User: The target is a DUF1127 domain-containing protein from Paracoccaceae: MAFAHDVQYLEHSLADRLHLLRAAFVEWNARRAVFRQVTDELSVLSDRDLADLGFSRLDIPRVAREAAAAV
The starting nanobody is: QVQLQESGGGLVQPGGSLRLSCTASESDIFILVMGWYRQISGKERELVARIKFARDETDYSDSVKGRFTITRDNTKNTVYLQMNSLKRGDTAVYYCNARGFVIAPLRGIWGQGTQVTVSS

The predicted pose of the binder on its target:
């Protein structure tokens, strides 16, 4: 009786941990996808186009990280 | 969908003041630039003021420098245009504009427009 309850509790606890890990991976992967997409789109713009957005080509990695973090 | 909500227009006497506000209604946009353009009757839409979010750099048309001030609320996707010393020539429809990422690509979004009338 007590052993069976302990096993069920452990199985539910492991399942909860696995769901949390899967959710974290999905979120991390989505942020990486946004980072790549923003980087690619900004990289094809001219220096003037980037200045009209308020930054330089050197700022692209930072802007892409900020956009990904907002996901 | 990202929508811009504008407010603050109206009728004012020459020399008076108005404050426009514009808020992006969706939180899933990463905004790079916001500002206002205006369309004076019979003319093309023209830039009035914009603020670039990366370093809070501002651009103003020559016709409004020293009279208009654009600011933003860092806690919201909201910008304000304080319009002082208004002239009859400032009468126009004022459109909010935002450029930013909505799950890529980079997009420009327009408000519905707010009438500002300067008349005695």
């Amino acid at each position: 009786m007590a052993f069976a309850h302990d096993v069920q509790y452990l199985e539910h606890s492991l399942a909860d941990r696995l769901h949390l890990l899967r959710a974290a991976f999905v979120e991390w992967n989505a942020r990486r996808a946004v980072f790549r997409q923003v980087t690619d789109e900004l990289s094809v713009l001219s220096d003037r186009d980037l200045a009209d957005l308020g930054f330089s080509r050197l700022d692209i990695p930072r802007v892409a990280r900020e956009a990904a973090a907002a996901v | 969908q990202v929508q811009l909500q504008e407010s603050g227009g109206g009728l004012v006497q020459p020399g008076g003041s108005l404050r426009l506000s514009c808020t992006a209604s969706e939180s899933d946009i990463f905004i790079l630039v916001m500002g206002w353009y205006r369309q004076i009757s019979g003319k093309e839409r023209e830039l009035v003021a914009r603020i670039k979010f990366a370093r809070d750099e501002t651009d103003y048309s020559d016709s409004v420098k020293g009279r208009f001030t654009i600011t933003r609320d860092n806690t919201k996707n909201t910008v304000y245009l304080q319009m002082n010393s208004l002239k009859r020539g400032d009468t126009a429809v004022y459109y909010c504009n935002a450029r930013g990422f909505v799950i890529a690509p980079l997009r420009g979004i327009w408000g519905q427009g707010t009438q500002v009338t300067v008349s005695s």
What is the site?

Advisor: It is mostly helical, spanning target residues V34 to A70, with a loop at G54 and F55. Hydrophobic V38, L42, L53 and F55 are accompanied by acidic E41, D52 and D59. Numbering is sequential along each chain, with no antibody scheme. All structures and effects on binding are computed from a model's assessment of the interface, not measured.

User: Taking the starting nanobody as the baseline, what do L32V in CDR1 and F101Q in CDR3 do?

Advisor: Predicted affinity falls sharply. L32 rests against target L53 and F55, and F101 against target V38, E41 and L42, but the variant cannot be placed reliably. Both edits remove hydrophobic surface, a likely cost that cannot be assigned to either alone.

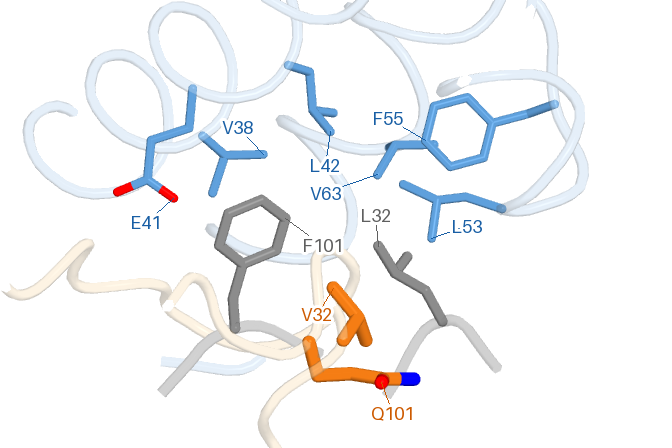
L32V and F101Q (old side chains gray, new orange) with target V38, L42, L53 and F55 (blue). The close-ups each come from a single predicted structure, whose polar contacts are dashed; a bond that most other predictions lack is treated as absent in the text.

User: What about R50Y in CDR2?

Advisor: It scores far below the baseline. R50 forms a salt bridge with target D52, and with tyrosine no dependable binding mode emerges. The bulky ring may fit poorly here, besides lacking the charge.

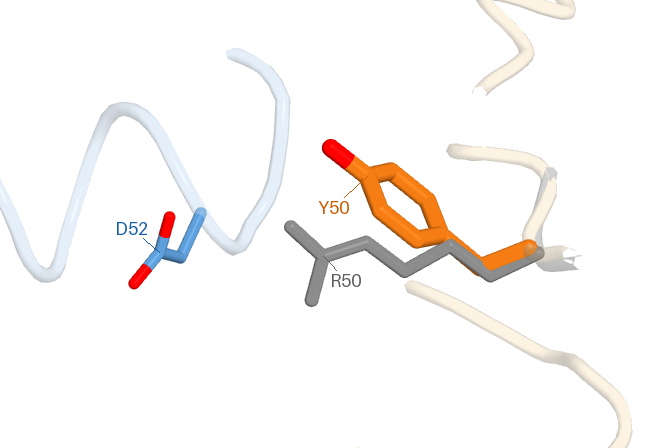
R50Y overlaid on the earlier pose, beside target D52.

User: And F30T in CDR1?

Advisor: This is predicted to be strongly deleterious. F30 lies against target E66 and A67, while the variant's placement is uncertain. Small, polar threonine probably cannot cover that helix surface as a ring does.

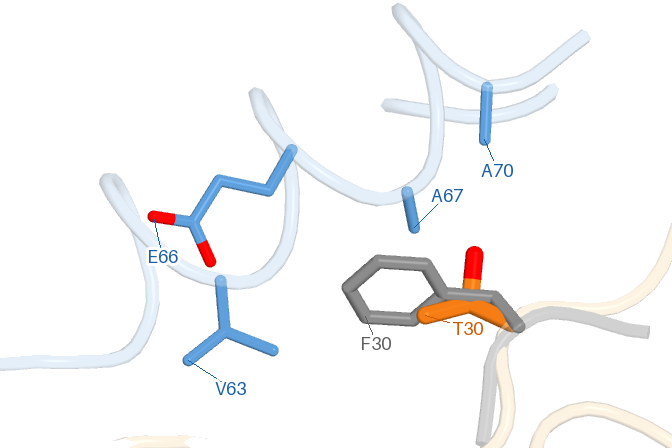
F30T overlaid on the earlier pose, near target E66 and A67.

User: How does K52V in CDR2 fare?

Advisor: Predicted affinity decreases. K52 hydrogen bonds to the backbone of target A51 and lies along L53 and G54. The variant has no reliable pose; valine may be too short to span that surface.

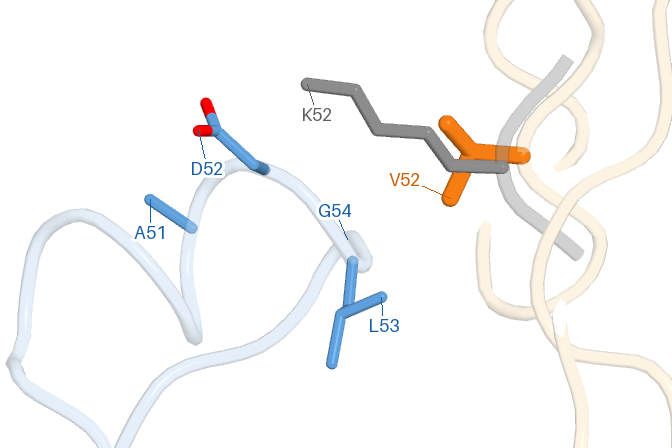
K52V with target A51, L53 and G54.

User: What about R55K in CDR2 with A104G in CDR3?

Advisor: Predicted affinity rises, and this becomes the baseline. K55 keeps the salt bridge to target D59 without arginine's close approach to the like-charged target R62. Where A104 only grazes target Q37, G104 makes a backbone hydrogen bond to it. Less repulsion, the new bond or both could be responsible.

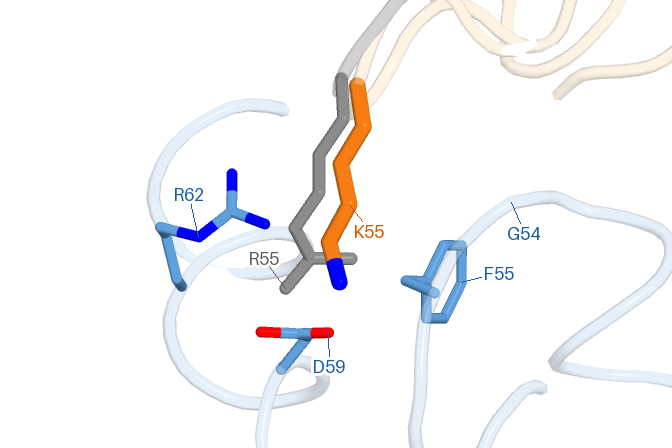
R55K with target D59 and R62.

User: And L32M with G104R?

Advisor: The pair scores far below the baseline. L32's contacts with target L53 and F55, and G104's bond to target Q37, give way to an uncertain pose. Flexible methionine may fit less snugly, or arginine may crowd the helix.

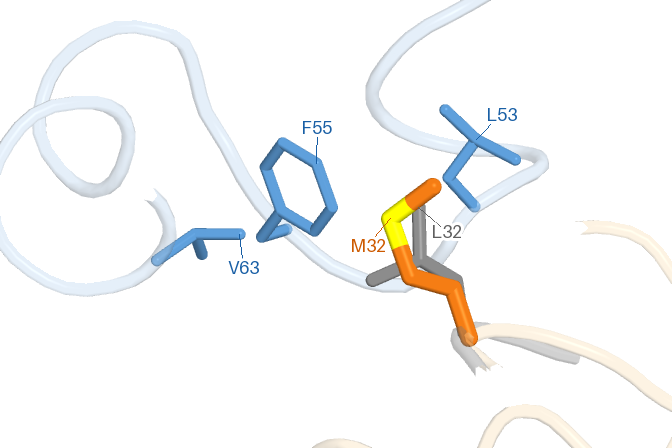
L32M with target L53, F55 and V63.

User: What do F101L and G104A do?

Advisor: Predicted affinity decreases greatly. Of F101's target partners V38, E41 and L42, leucine retains only V38, and A104 loses the hydrogen bond to target Q37. Binder L106 gains contact with target L53, apparently too little to compensate.

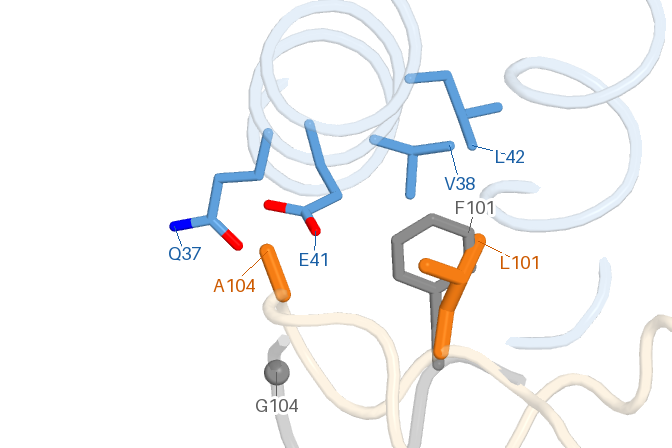
F101L and G104A with target Q37, V38, E41 and L42.

User: And F101L with K55R?

Advisor: This too is predicted to be strongly deleterious. No trustworthy pose shows whether the bridge to target D59 or the packing around target V38 survives. The starting design accommodates R55, so suspicion falls on losing the F101 ring, though that edit is not isolated.

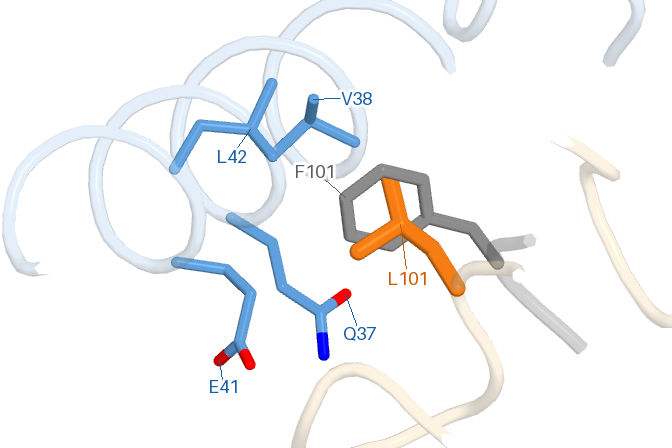
F101L with target V38, E41 and L42.

User: How about F30L with K52N?

Advisor: Predicted affinity falls steeply. In the baseline, F30 meets target E66 and A67, and K52 meets target L53 and G54; the variant has no convincing placement. Both replacements are shorter and may not reach those partners.

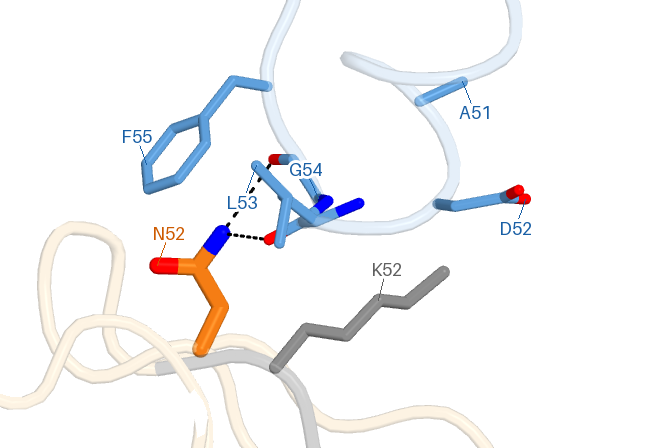
K52N with target A51, L53 and G54.

User: What does K52F do?

Advisor: Predicted affinity increases, and F52 joins the baseline. It touches target L53 and G54 as lysine does, but a flat, uncharged ring plausibly covers them better. Target L53 also gains contact with binder R99 and loses it with binder V33.

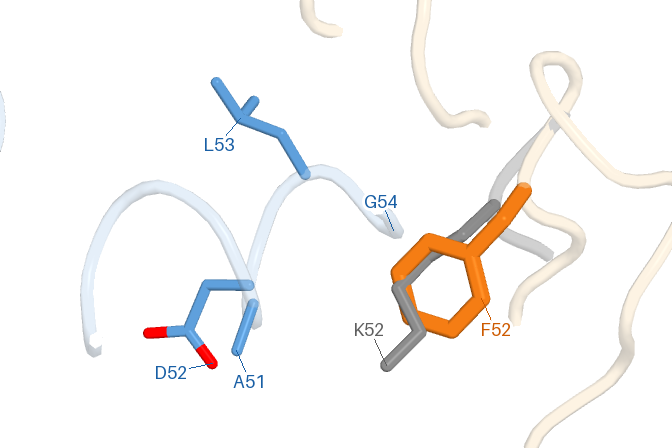
K52F with target L53 and G54.

User: And A54S in CDR2?

Advisor: It is predicted to be neutral, so alanine stays. A54 touches target F55 and bonds through its backbone to target R62. Serine also hydrogen bonds to R62 but gives up F55, so added polarity seems to bring no net gain.

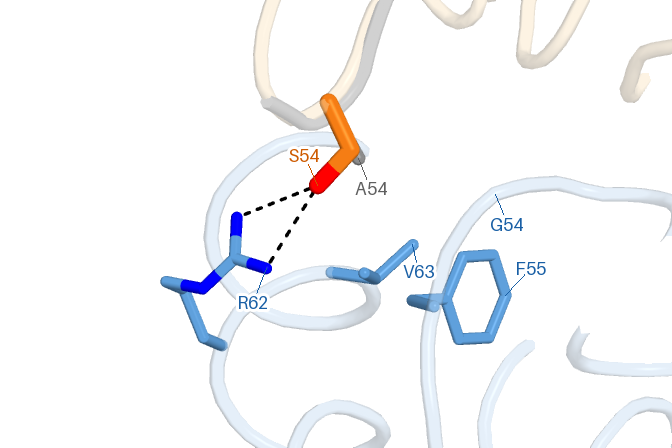
A54S with target F55 and R62.

User: What about F30L with R99L in CDR3?

Advisor: The variant scores far below the baseline. F30 normally covers target E66 and A67 while R99 leans on target L53, but here the complex is unresolved. Losing the ring is a plausible cause, as with F30T, although R99L may contribute.

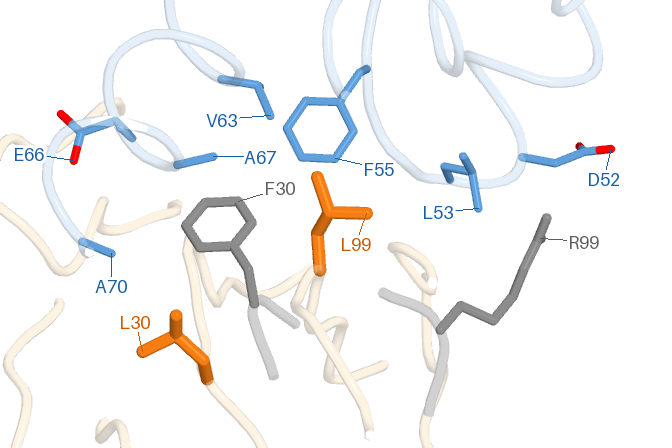
F30L and R99L with target L53, E66 and A67.

User: How does P105R in CDR3 fare?

Advisor: It is predicted to be beneficial and is carried forward. Proline only brushes target Q37 and E41, whereas arginine settles against Q37 and brings positive charge toward an acidic region. Binder F30 gains target A70, and binder V33 and L106 gain target L53. However, the K55 salt bridge, the G104 hydrogen bond and F101's contact with target E41 disappear, so the contacts explain the gain only partly.

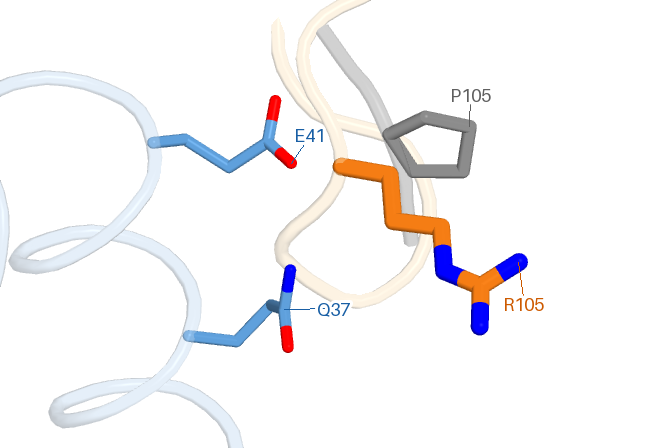
P105R with target Q37 and E41.

User: And R50N with F52Y?

Advisor: Predicted affinity is about unchanged, and the baseline stands. N50 loses the bridge to target D52 and finds no steady partner, while Y52 keeps the contacts with target L53 and G54. Binder A54 regains target F55 and binder K55 regains target D59, perhaps offsetting the loss. The R50 bridge thus looks dispensable in this setting.

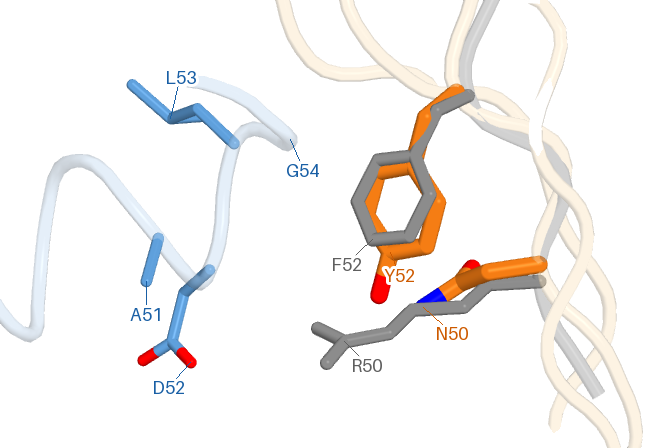
R50N and F52Y with target D52, L53 and G54.

User: What does G104N do?

Advisor: Predicted affinity falls. Glycine only skims the target helix, whereas asparagine presses against its V34 and Q37, and binder F101 recovers target E41. These added contacts do not explain the decline, though partly burying a polar amide might.

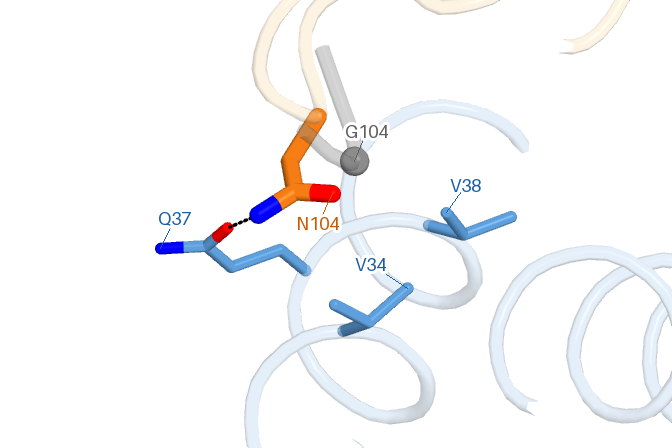
G104N with target V34, Q37 and V38.

User: What about A54V with G104A?

Advisor: The pair scores above the baseline and replaces it. A54 has only a faint contact with target R62, but V54 nestles against target F55 and V63 and makes a backbone hydrogen bond to R62. A104 sits more firmly than glycine on target V34 and Q37. Binder K55 and F101 recover target D59 and E41 respectively, while binder L106 leaves target L53. Small nonpolar additions may fill space at both positions, but their effects cannot be separated.

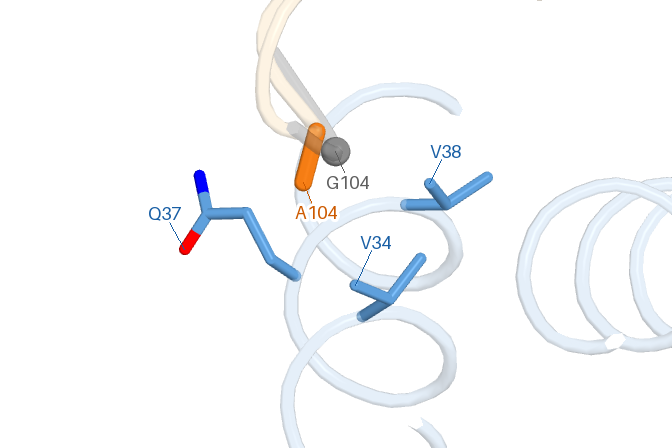
G104A with target V34, Q37 and V38.

User: And V33I in CDR1 with R99H?

Advisor: Predicted affinity decreases. I33 keeps valine's contact with target L53, but H99 loses arginine's, perhaps for lack of reach. Although binder K55 gains target G54, the links from binder F30, R50 and V54 to target A70, D52 and R62 respectively vanish, suggesting a wider shift.

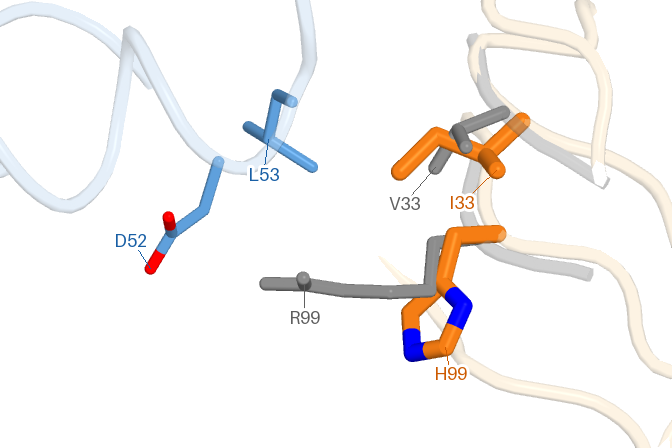
V33I and R99H with target D52 and L53.

User: How do L32S and K55H fare?

Advisor: Together they are predicted to be strongly deleterious. L32 and K55 both touch target F55, with L32 also meeting target L53 and K55 bridging to target D59. The variant cannot be positioned with confidence. Serine gives up hydrophobic bulk and histidine is mostly uncharged, so either could be responsible.

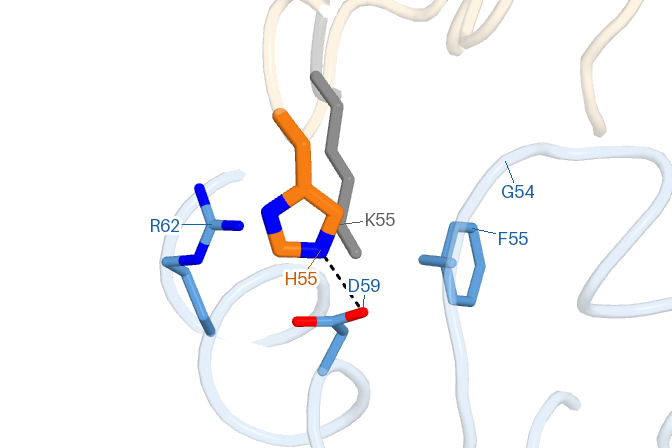
K55H with target F55, D59 and R62.

User: Which design is best overall?

Advisor: The variant carrying K52F, A54V, R55K and P105R, with position 104 back at alanine, scores far above the start and has a confidently predicted interface.

Its sequence is: QVQLQESGGGLVQPGGSLRLSCTASESDIFILVMGWYRQISGKERELVARIFFVKDETDYSDSVKGRFTITRDNTKNTVYLQMNSLKRGDTAVYYCNARGFVIARLRGIWGQGTQVTVSS

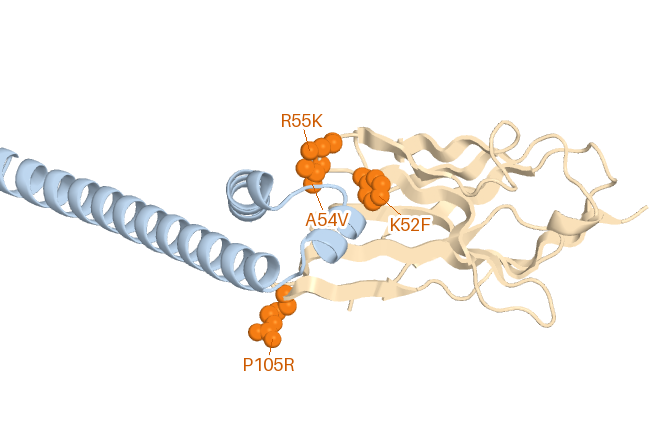
The final complex, with the target pale blue, the binder pale orange and side chains that differ from the start as orange spheres.

User: What does this target want from a binder?

Advisor: The predictions favor hydrophobic cover over target L53, G54 and F55, supplied by binder L32, an aromatic ring at 52 and V54, with V33 and R99 alongside. They also favor keeping two phenylalanines on the helices: F30 against target E66, A67 and A70, and F101 against target V38, E41 and L42. The evidence for L32, V54 and F101 comes from paired edits.

Positive side chains complement the acidic residues. In the final model, binder R50, K55 and R105 bridge to target D52, D59 and E41 respectively, and the backbone of binder L106 also bonds to E41. Position 104 does best when small, as alanine or glycine.

The predictions disfavor shrinking F30 or F101, replacing L32, short side chains at 52, tyrosine at 50 and larger polar residues at 104.